Student: The target is a rhodanese-related sulfurtransferase from Flavobacteriales.

Target sequence: MSTTITEFKHVKEYLEKEALVLDVRTEAEYNEGHVKDSLHIVLDELEYEIDQLKALQKPIITCCRSGARSQKAKDILEENGIDVINGGPWQHVESYI

Starting nanobody: QLQLVESGGGLVQPGGSLRLSCEASGFYFRYNVMGWYRQAPGKQRELVAFITPNGSTNYADSVKGRFTISRDNAKNTVYLQMNSLRPEDTAIYYCAKARGITESTEPSAYNYWGKGTPVTVSS

A model of the two together, with the target as the first chain:
Amino acid sequence: MSTTITEFKHVKEYLEKEALVLDVRTEAEYNEGHVKDSLHIVLDELEYEIDQLKALQKPIITCCRSGARSQKAKDILEENGIDVINGGPWQHVESYI
Amino acid sequence: QLQLVESGGGLVQPGGSLRLSCEASGFYFRYNVMGWYRQAPGKQRELVAFITPNGSTNYADSVKGRFTISRDNAKNTVYLQMNSLRPEDTAIYYCAKARGITESTEPSAYNYWGKGTPVTVSS
Repeated sequence: MSTTITEFKHVKEYLEKEALVLDVRTEAEYNEGHVKDSLHIVLDELEYEIDQLKALQKPIITCCRSGARSQKAKDILEENGIDVINGGPWQHVESYI
Repeated sequence: QLQLVESGGGLVQPGGSLRLSCEASGFYFRYNVMGWYRQAPGKQRELVAFITPNGSTNYADSVKGRFTISRDNAKNTVYLQMNSLRPEDTAIYYCAKARGITESTEPSAYNYWGKGTPVTVSS
């Protein structure tokens, strides 16, 4: 069993490029605490927002609780041509701000 | 936390004007669709207007030509200028933030709502 250890690299670099933070957790989770000024789109609804996200023409840092949902979000967005990284837990992303 | 705070409502005579303001905090206002909804007693909440991040607007037929929605991204504020007010405009007016960044007229597409500001149009 080879587990790819997810490293949440490049968050600082993307923030310096004015990337938007996209939180893909549930509404309840987001309301309990989140990165200030982040976009919120629940993962299951992300596919309906792709065209508008592309129109922003901004790099994206995805985040969630543990990194799993934000990895799925990254894969979806990257397949659609968006410059995106997985930022992992939202607290990890917050630590660079 | 996410907050939407409306102001500017009140009592006004028919034909009068009011300007509603909605100050937003706790989210990235610049990239969100914002709307004004209203609810009169005994009626469902209905769209008045929305405005997209790029400034595109949409209005309910009943208010076209009388109401103007606008936004000031530097102040995180959305406005509703209401002119030529009629008694049927009497309602509680709510500021709302869309759930995603895609526009919609459906109230279920809006996930954060202000507490509302009452507007009464009466002689």

Tutor: Every structure and every gain or loss in binding here is a computed prediction, with no measurement to confirm it.

Student: Numbering each chain sequentially, the nanobody's Tyr31 rests against target Leu20 and Leu56, while its Asn32 grazes target Leu39 and its Asn111 grazes target Glu27 and His40. What about leucine in place of Tyr31, methionine in place of Asn32 and arginine in place of Asn111?

Tutor: That mutant ranks worse than the start, which remains our reference. It has no reliable pose. Losing the ring may cost hydrophobic packing, but any of the swaps could be responsible.

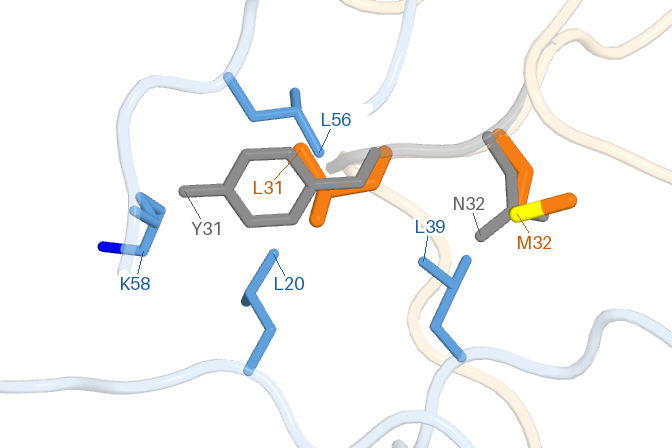
Leucine in place of Tyr31 and methionine in place of Asn32 near target Leu20, Leu39 and Leu56, with old side chains gray, new ones orange and target residues blue. Throughout, dashed lines are the polar contacts of just the one model drawn; a bond that most other predictions lack is treated as absent in the text.

Student: In CDR3, Tyr112 lies against target Asn31 and hydrogen-bonds to it. Suppose we put phenylalanine in place of Tyr112 and tyrosine in place of Asn111?

Tutor: The pair ranks worse, and its placement is uncertain. Phenylalanine lacks the hydroxyl and position 111 gains bulk, but those effects can't be separated.

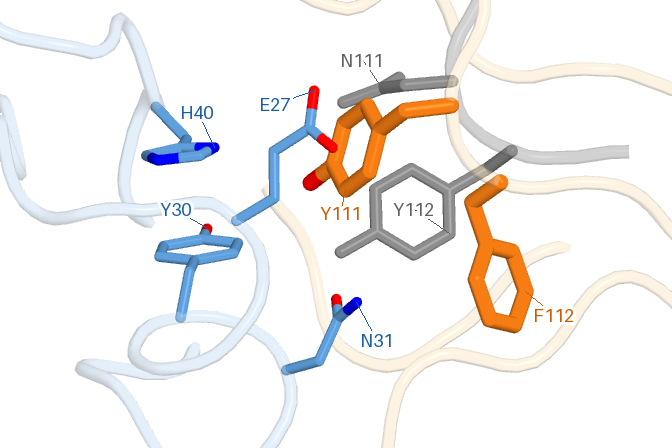
Tyrosine in place of Asn111 and phenylalanine in place of Tyr112, with target Glu27 and Asn31.

Student: The binder's Arg99 forms a salt bridge with target Glu27, while Asn54 in CDR2 has no lasting contact. How do lysine in place of Arg99 and aspartate in place of Asn54 fare?

Tutor: This mutant ranks better and becomes the reference, with both swaps. Lys99 only brushes target His40 and Ile41, and Asp54 still has no steady partner, but the binder's Ile101 now reaches target Leu56. Perhaps the loop settles more favorably, though neither swap can take the credit alone.

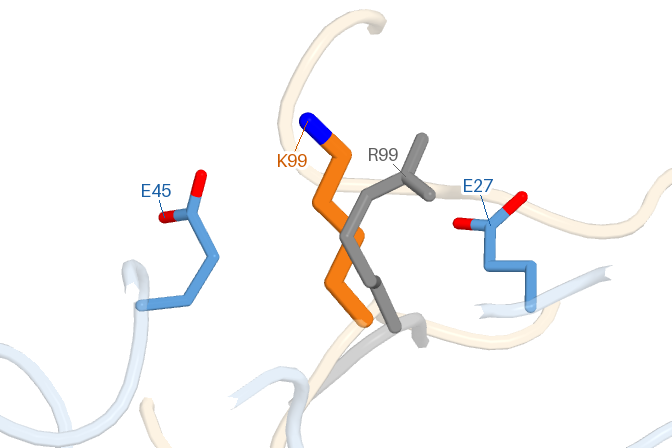
Lysine in place of Arg99, with target Glu27 and Glu45.

Student: Thr102 in CDR3 hydrogen-bonds to the target's Tyr48 backbone and Glu49, and leans on its Gln52. What happens with glycine in place of Thr102, plus glutamine in place of Tyr112, the partner of target Asn31?

Tutor: It ranks far worse, with no dependable pose. Glycine has no hydroxyl to offer and makes loops more flexible, which may undo that network, although the glutamine could contribute.

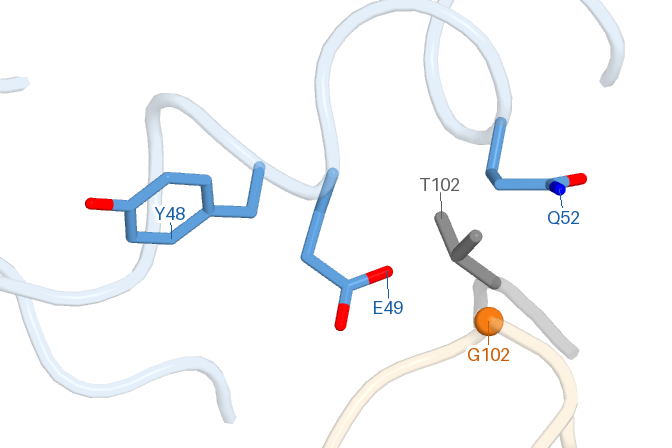
Glycine in place of Thr102, with target Tyr48, Glu49 and Gln52.

Student: Tyr28 in CDR1 sits against target Asp37 and Ser38. What about methionine in place of Tyr28, with alanine in place of the lightly engaged Lys99?

Tutor: Together they rank far worse. The new contacts can't be assigned. A flexible chain may be a poor substitute for a flat ring, but the lysine's charge disappears too.

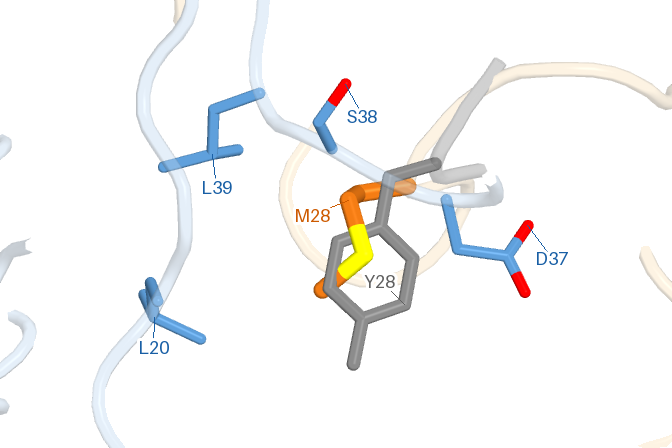
Methionine in place of Tyr28, with target Leu20, Asp37, Ser38 and Leu39.

Student: The binder's Ile101 nestles among target Leu39, Gln52, Leu53 and Leu56, and its backbone hydrogen-bonds to target Glu49. What does histidine in place of Ile101 do?

Tutor: That swap alone ranks far worse, and no convincing pose emerges. A flat, polar ring probably suits this leucine-rich patch much less than a branched hydrocarbon does.

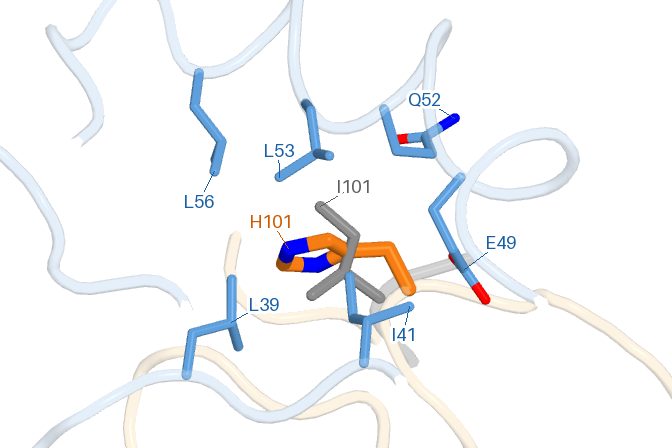
Histidine in place of Ile101, laid onto the earlier design's pose, with target Leu39, Gln52, Leu53 and Leu56.

Student: The backbone of binder Gly26 hydrogen-bonds to target His34. Take arginine in place of Gly26, aspartate in place of Tyr28 beside target Asp37, and histidine in place of Tyr112 beside target Asn31. How does that compare?

Tutor: It ranks far worse than the reference and can't be placed with confidence. Repulsion between the new aspartate and target Asp37 is one plausible cause among several.

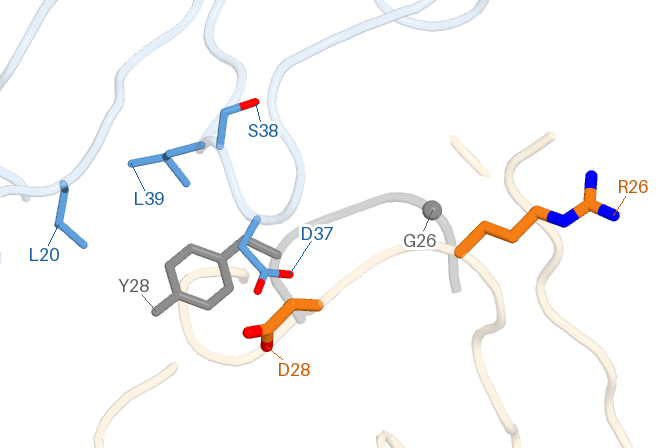
Aspartate in place of Tyr28 and arginine in place of Gly26, with target Asp37 and Ser38.

Student: Binder residues 99, 101 and 102 meet the target's His40, leucine patch and Glu49, respectively. What about glutamine in place of Lys99, methionine in place of Ile101 and lysine in place of Thr102?

Tutor: The combination ranks worse, with its pose unresolved. Methionine stays hydrophobic but changes shape, and lysine is unlikely to reproduce threonine's short-range hydrogen bonding. No swap is isolated here.

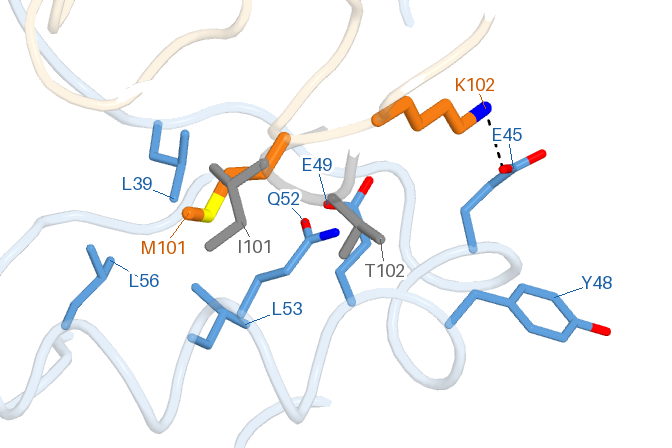
Methionine in place of Ile101 and lysine in place of Thr102, with target Leu39, Glu49 and Gln52.

Student: Glu103 in CDR3 just skims target Gln52. And proline in place of Glu103?

Tutor: It ranks better, so Pro103 joins the reference. The contact with target Gln52 stays faint and doesn't explain the gain. Proline may stiffen the loop, or removing a negative charge may help near an acidic surface.

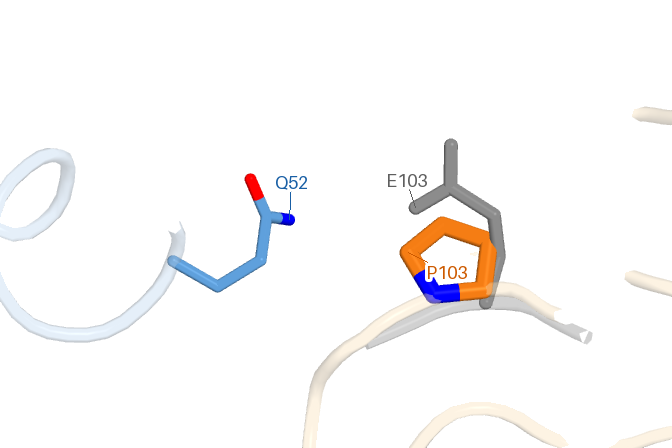
Proline in place of Glu103, with target Gln52.

Student: Binder Ile101 now touches target Leu39, Gln52 and Leu53. How about valine in place of Ile101?

Tutor: Valine ranks worse. It keeps those neighbors and the backbone bond to target Glu49, but being a carbon smaller, it presumably fills the space less fully.

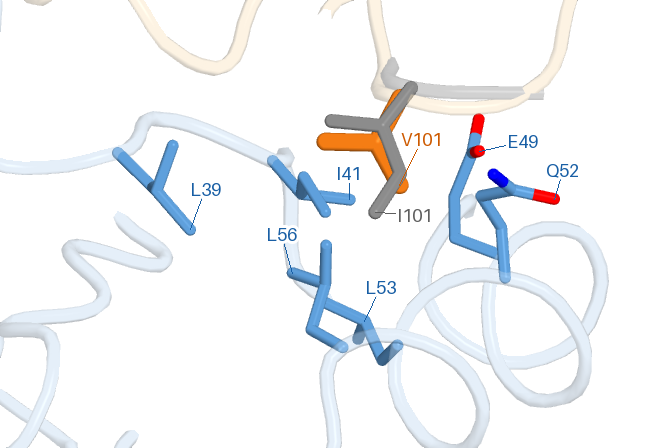
Valine in place of Ile101, with target Leu39, Glu49, Gln52 and Leu53.

Student: Binder Lys99 now grazes target His40, Ile41 and Glu45, binder Thr102 keeps its hydrogen bonds, and binder Tyr112 meets target Glu27 and Asn31. What about tyrosine in place of Lys99, asparagine in place of Thr102 and glutamine in place of Tyr112?

Tutor: This one ranks far worse and gives no trustworthy pose. Asparagine is polar but may lack threonine's geometry, though the other swaps cloud that reading.

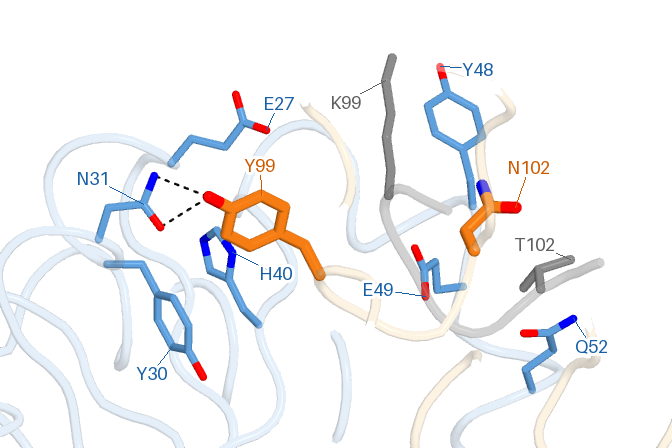
Asparagine in place of Thr102 and tyrosine in place of Lys99, with target His40, Tyr48 and Glu49.

Student: What follows from leucine in place of Ile101, on the target's leucine patch, and tyrosine in place of Pro103, at the edge of target Gln52?

Tutor: The mutant ranks far worse, and its contacts are uncertain. Leucine matches isoleucine's size but branches differently, so the fit may suffer. Losing proline could also loosen the loop.

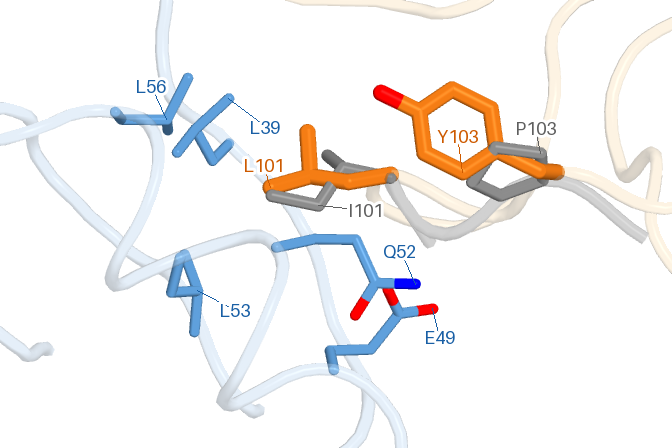
Leucine in place of Ile101 and tyrosine in place of Pro103, with target Leu39, Gln52 and Leu53.

Student: And histidine in place of Tyr28, which lies on target Asp37 and Ser38, with serine in place of Pro103, near target Gln52?

Tutor: Those swaps rank far worse, without a settled pose. The smaller, more polar ring may cover the surface poorly, or serine may give up proline's restraint.

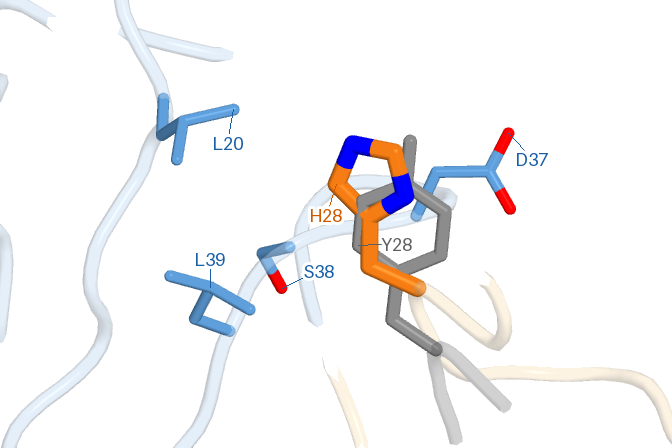
Histidine in place of Tyr28, with target Leu20, Asp37, Ser38 and Leu39.

Student: In this reference, Asn111 presses against target Glu27 and hydrogen-bonds to it. What about histidine in place of Asn111, with leucine in place of Thr102 and tyrosine in place of Pro103, both next to target Gln52?

Tutor: It ranks far worse. There is no reliable pose to inspect, but leucine's side chain cannot hydrogen-bond, so disruption around target Tyr48 and Glu49 may be part of the cause.

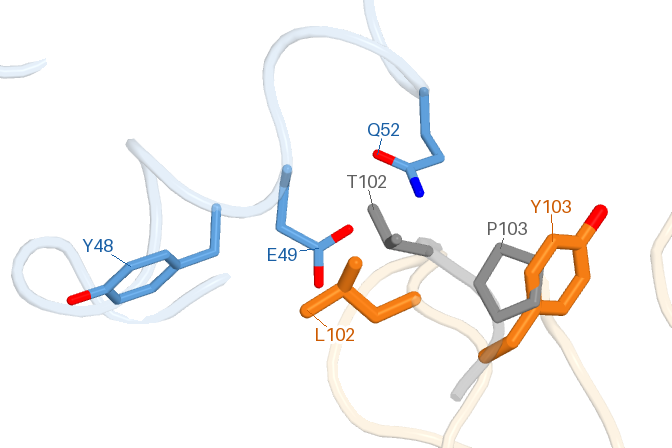
Leucine in place of Thr102 and tyrosine in place of Pro103, with target Tyr48, Glu49 and Gln52.

Student: Binder Tyr31 still covers target Leu20 and Leu56. What does asparagine in place of Tyr31 do?

Tutor: By itself it ranks far worse, leaving the pose in doubt. A small amide probably can't cover those leucines as a broad ring does, which also fits the earlier mutant with leucine here.

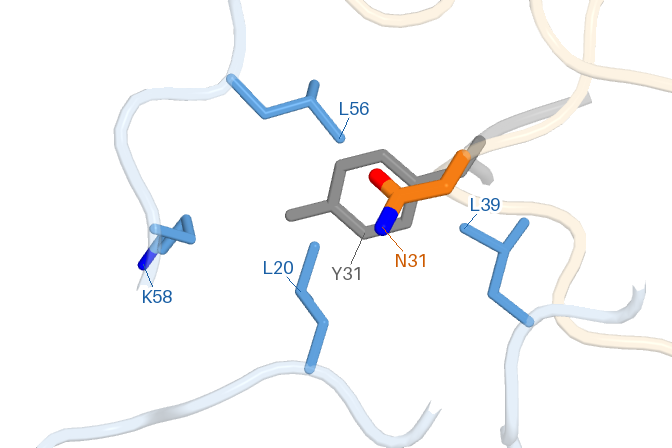
Asparagine in place of Tyr31, with target Leu20 and Leu56.

Student: Consider lysine in place of Tyr28, which touches target Asp37 and Ser38, and histidine in place of Asn111, the partner of target Glu27. How do they fare?

Tutor: They rank far worse. His111 preserves the packing and hydrogen bond with target Glu27, while Lys28 lies against target Asp37 and Leu39 without a salt bridge. The missing ring seems the likelier cause, though neither swap is tested alone.

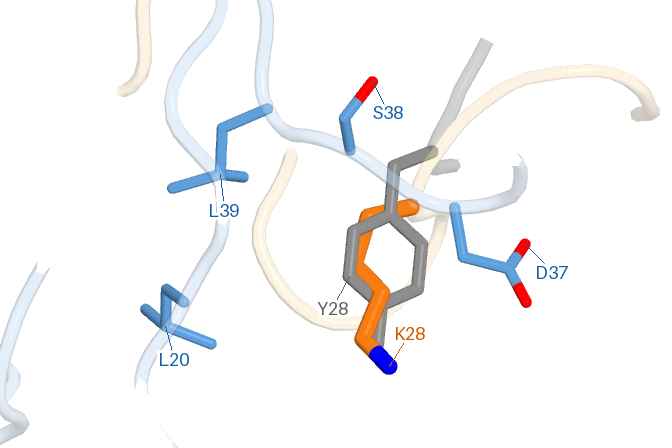
Lysine in place of Tyr28, with target Asp37, Ser38 and Leu39.

Student: Pro53 in CDR2 has no steady contact. What about glutamine in place of Pro53, phenylalanine in place of Tyr28 on target Asp37 and Ser38, and asparagine in place of Tyr112 on target Glu27 and Asn31?

Tutor: This mutant ranks better, and all three swaps are kept. Phe28 retains the old contacts and adds target Leu20 and Leu39, while Gln53 reaches target Leu56. Asn112 loses the bond to target Asn31 and only brushes target Glu27. Added packing on the leucines may outweigh that loss, but each swap's share is unknown.

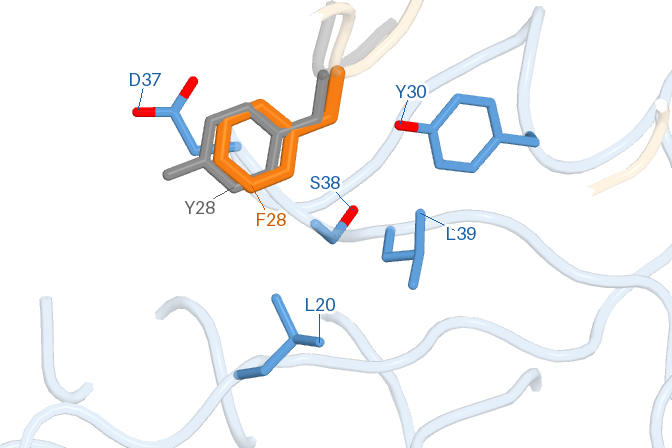
Phenylalanine in place of Tyr28, with target Leu20, Asp37, Ser38 and Leu39.

Student: Which design is best overall?

Tutor: That last mutant, which ranks far better than the start and has a confidently predicted interface. It carries Phe28, Gln53, Asp54, Lys99, Pro103 and Asn112.

Final sequence: QLQLVESGGGLVQPGGSLRLSCEASGFFFRYNVMGWYRQAPGKQRELVAFITQDGSTNYADSVKGRFTISRDNAKNTVYLQMNSLRPEDTAIYYCAKAKGITPSTEPSAYNNWGKGTPVTVSS

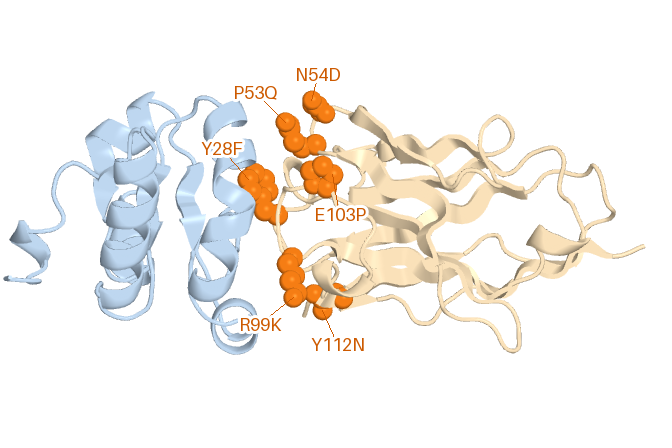
The final complex, with the target pale blue, the binder pale orange and side chains that differ from the start as orange spheres.

Student: So what does this target want from a binder?

Tutor: The predictions favor well-fitted hydrophobic cover for the target's Leu20, Leu39, Leu53 and Leu56. The clearest evidence is for the binder's Ile101 and Tyr31, where single swaps rank lower. Phe28 adds a nonpolar ring and Gln53 adds packing, though their support comes from a combined mutant.

Beside that patch, they favor a small hydroxyl-bearing residue, Thr102, bonding to target Tyr48 and Glu49, followed by a rigid Pro103 against target Gln52. The binder's Lys99 ends up in a salt bridge with target Glu45, while the original bonds to target Glu27 and Asn31 appear dispensable.

They disfavor a smaller or polar side chain at binder position 101 and a small polar one at 31. Less certainly, because those swaps come in groups, they argue against charged or flexible residues at 28 and against replacing Thr102 or Pro103.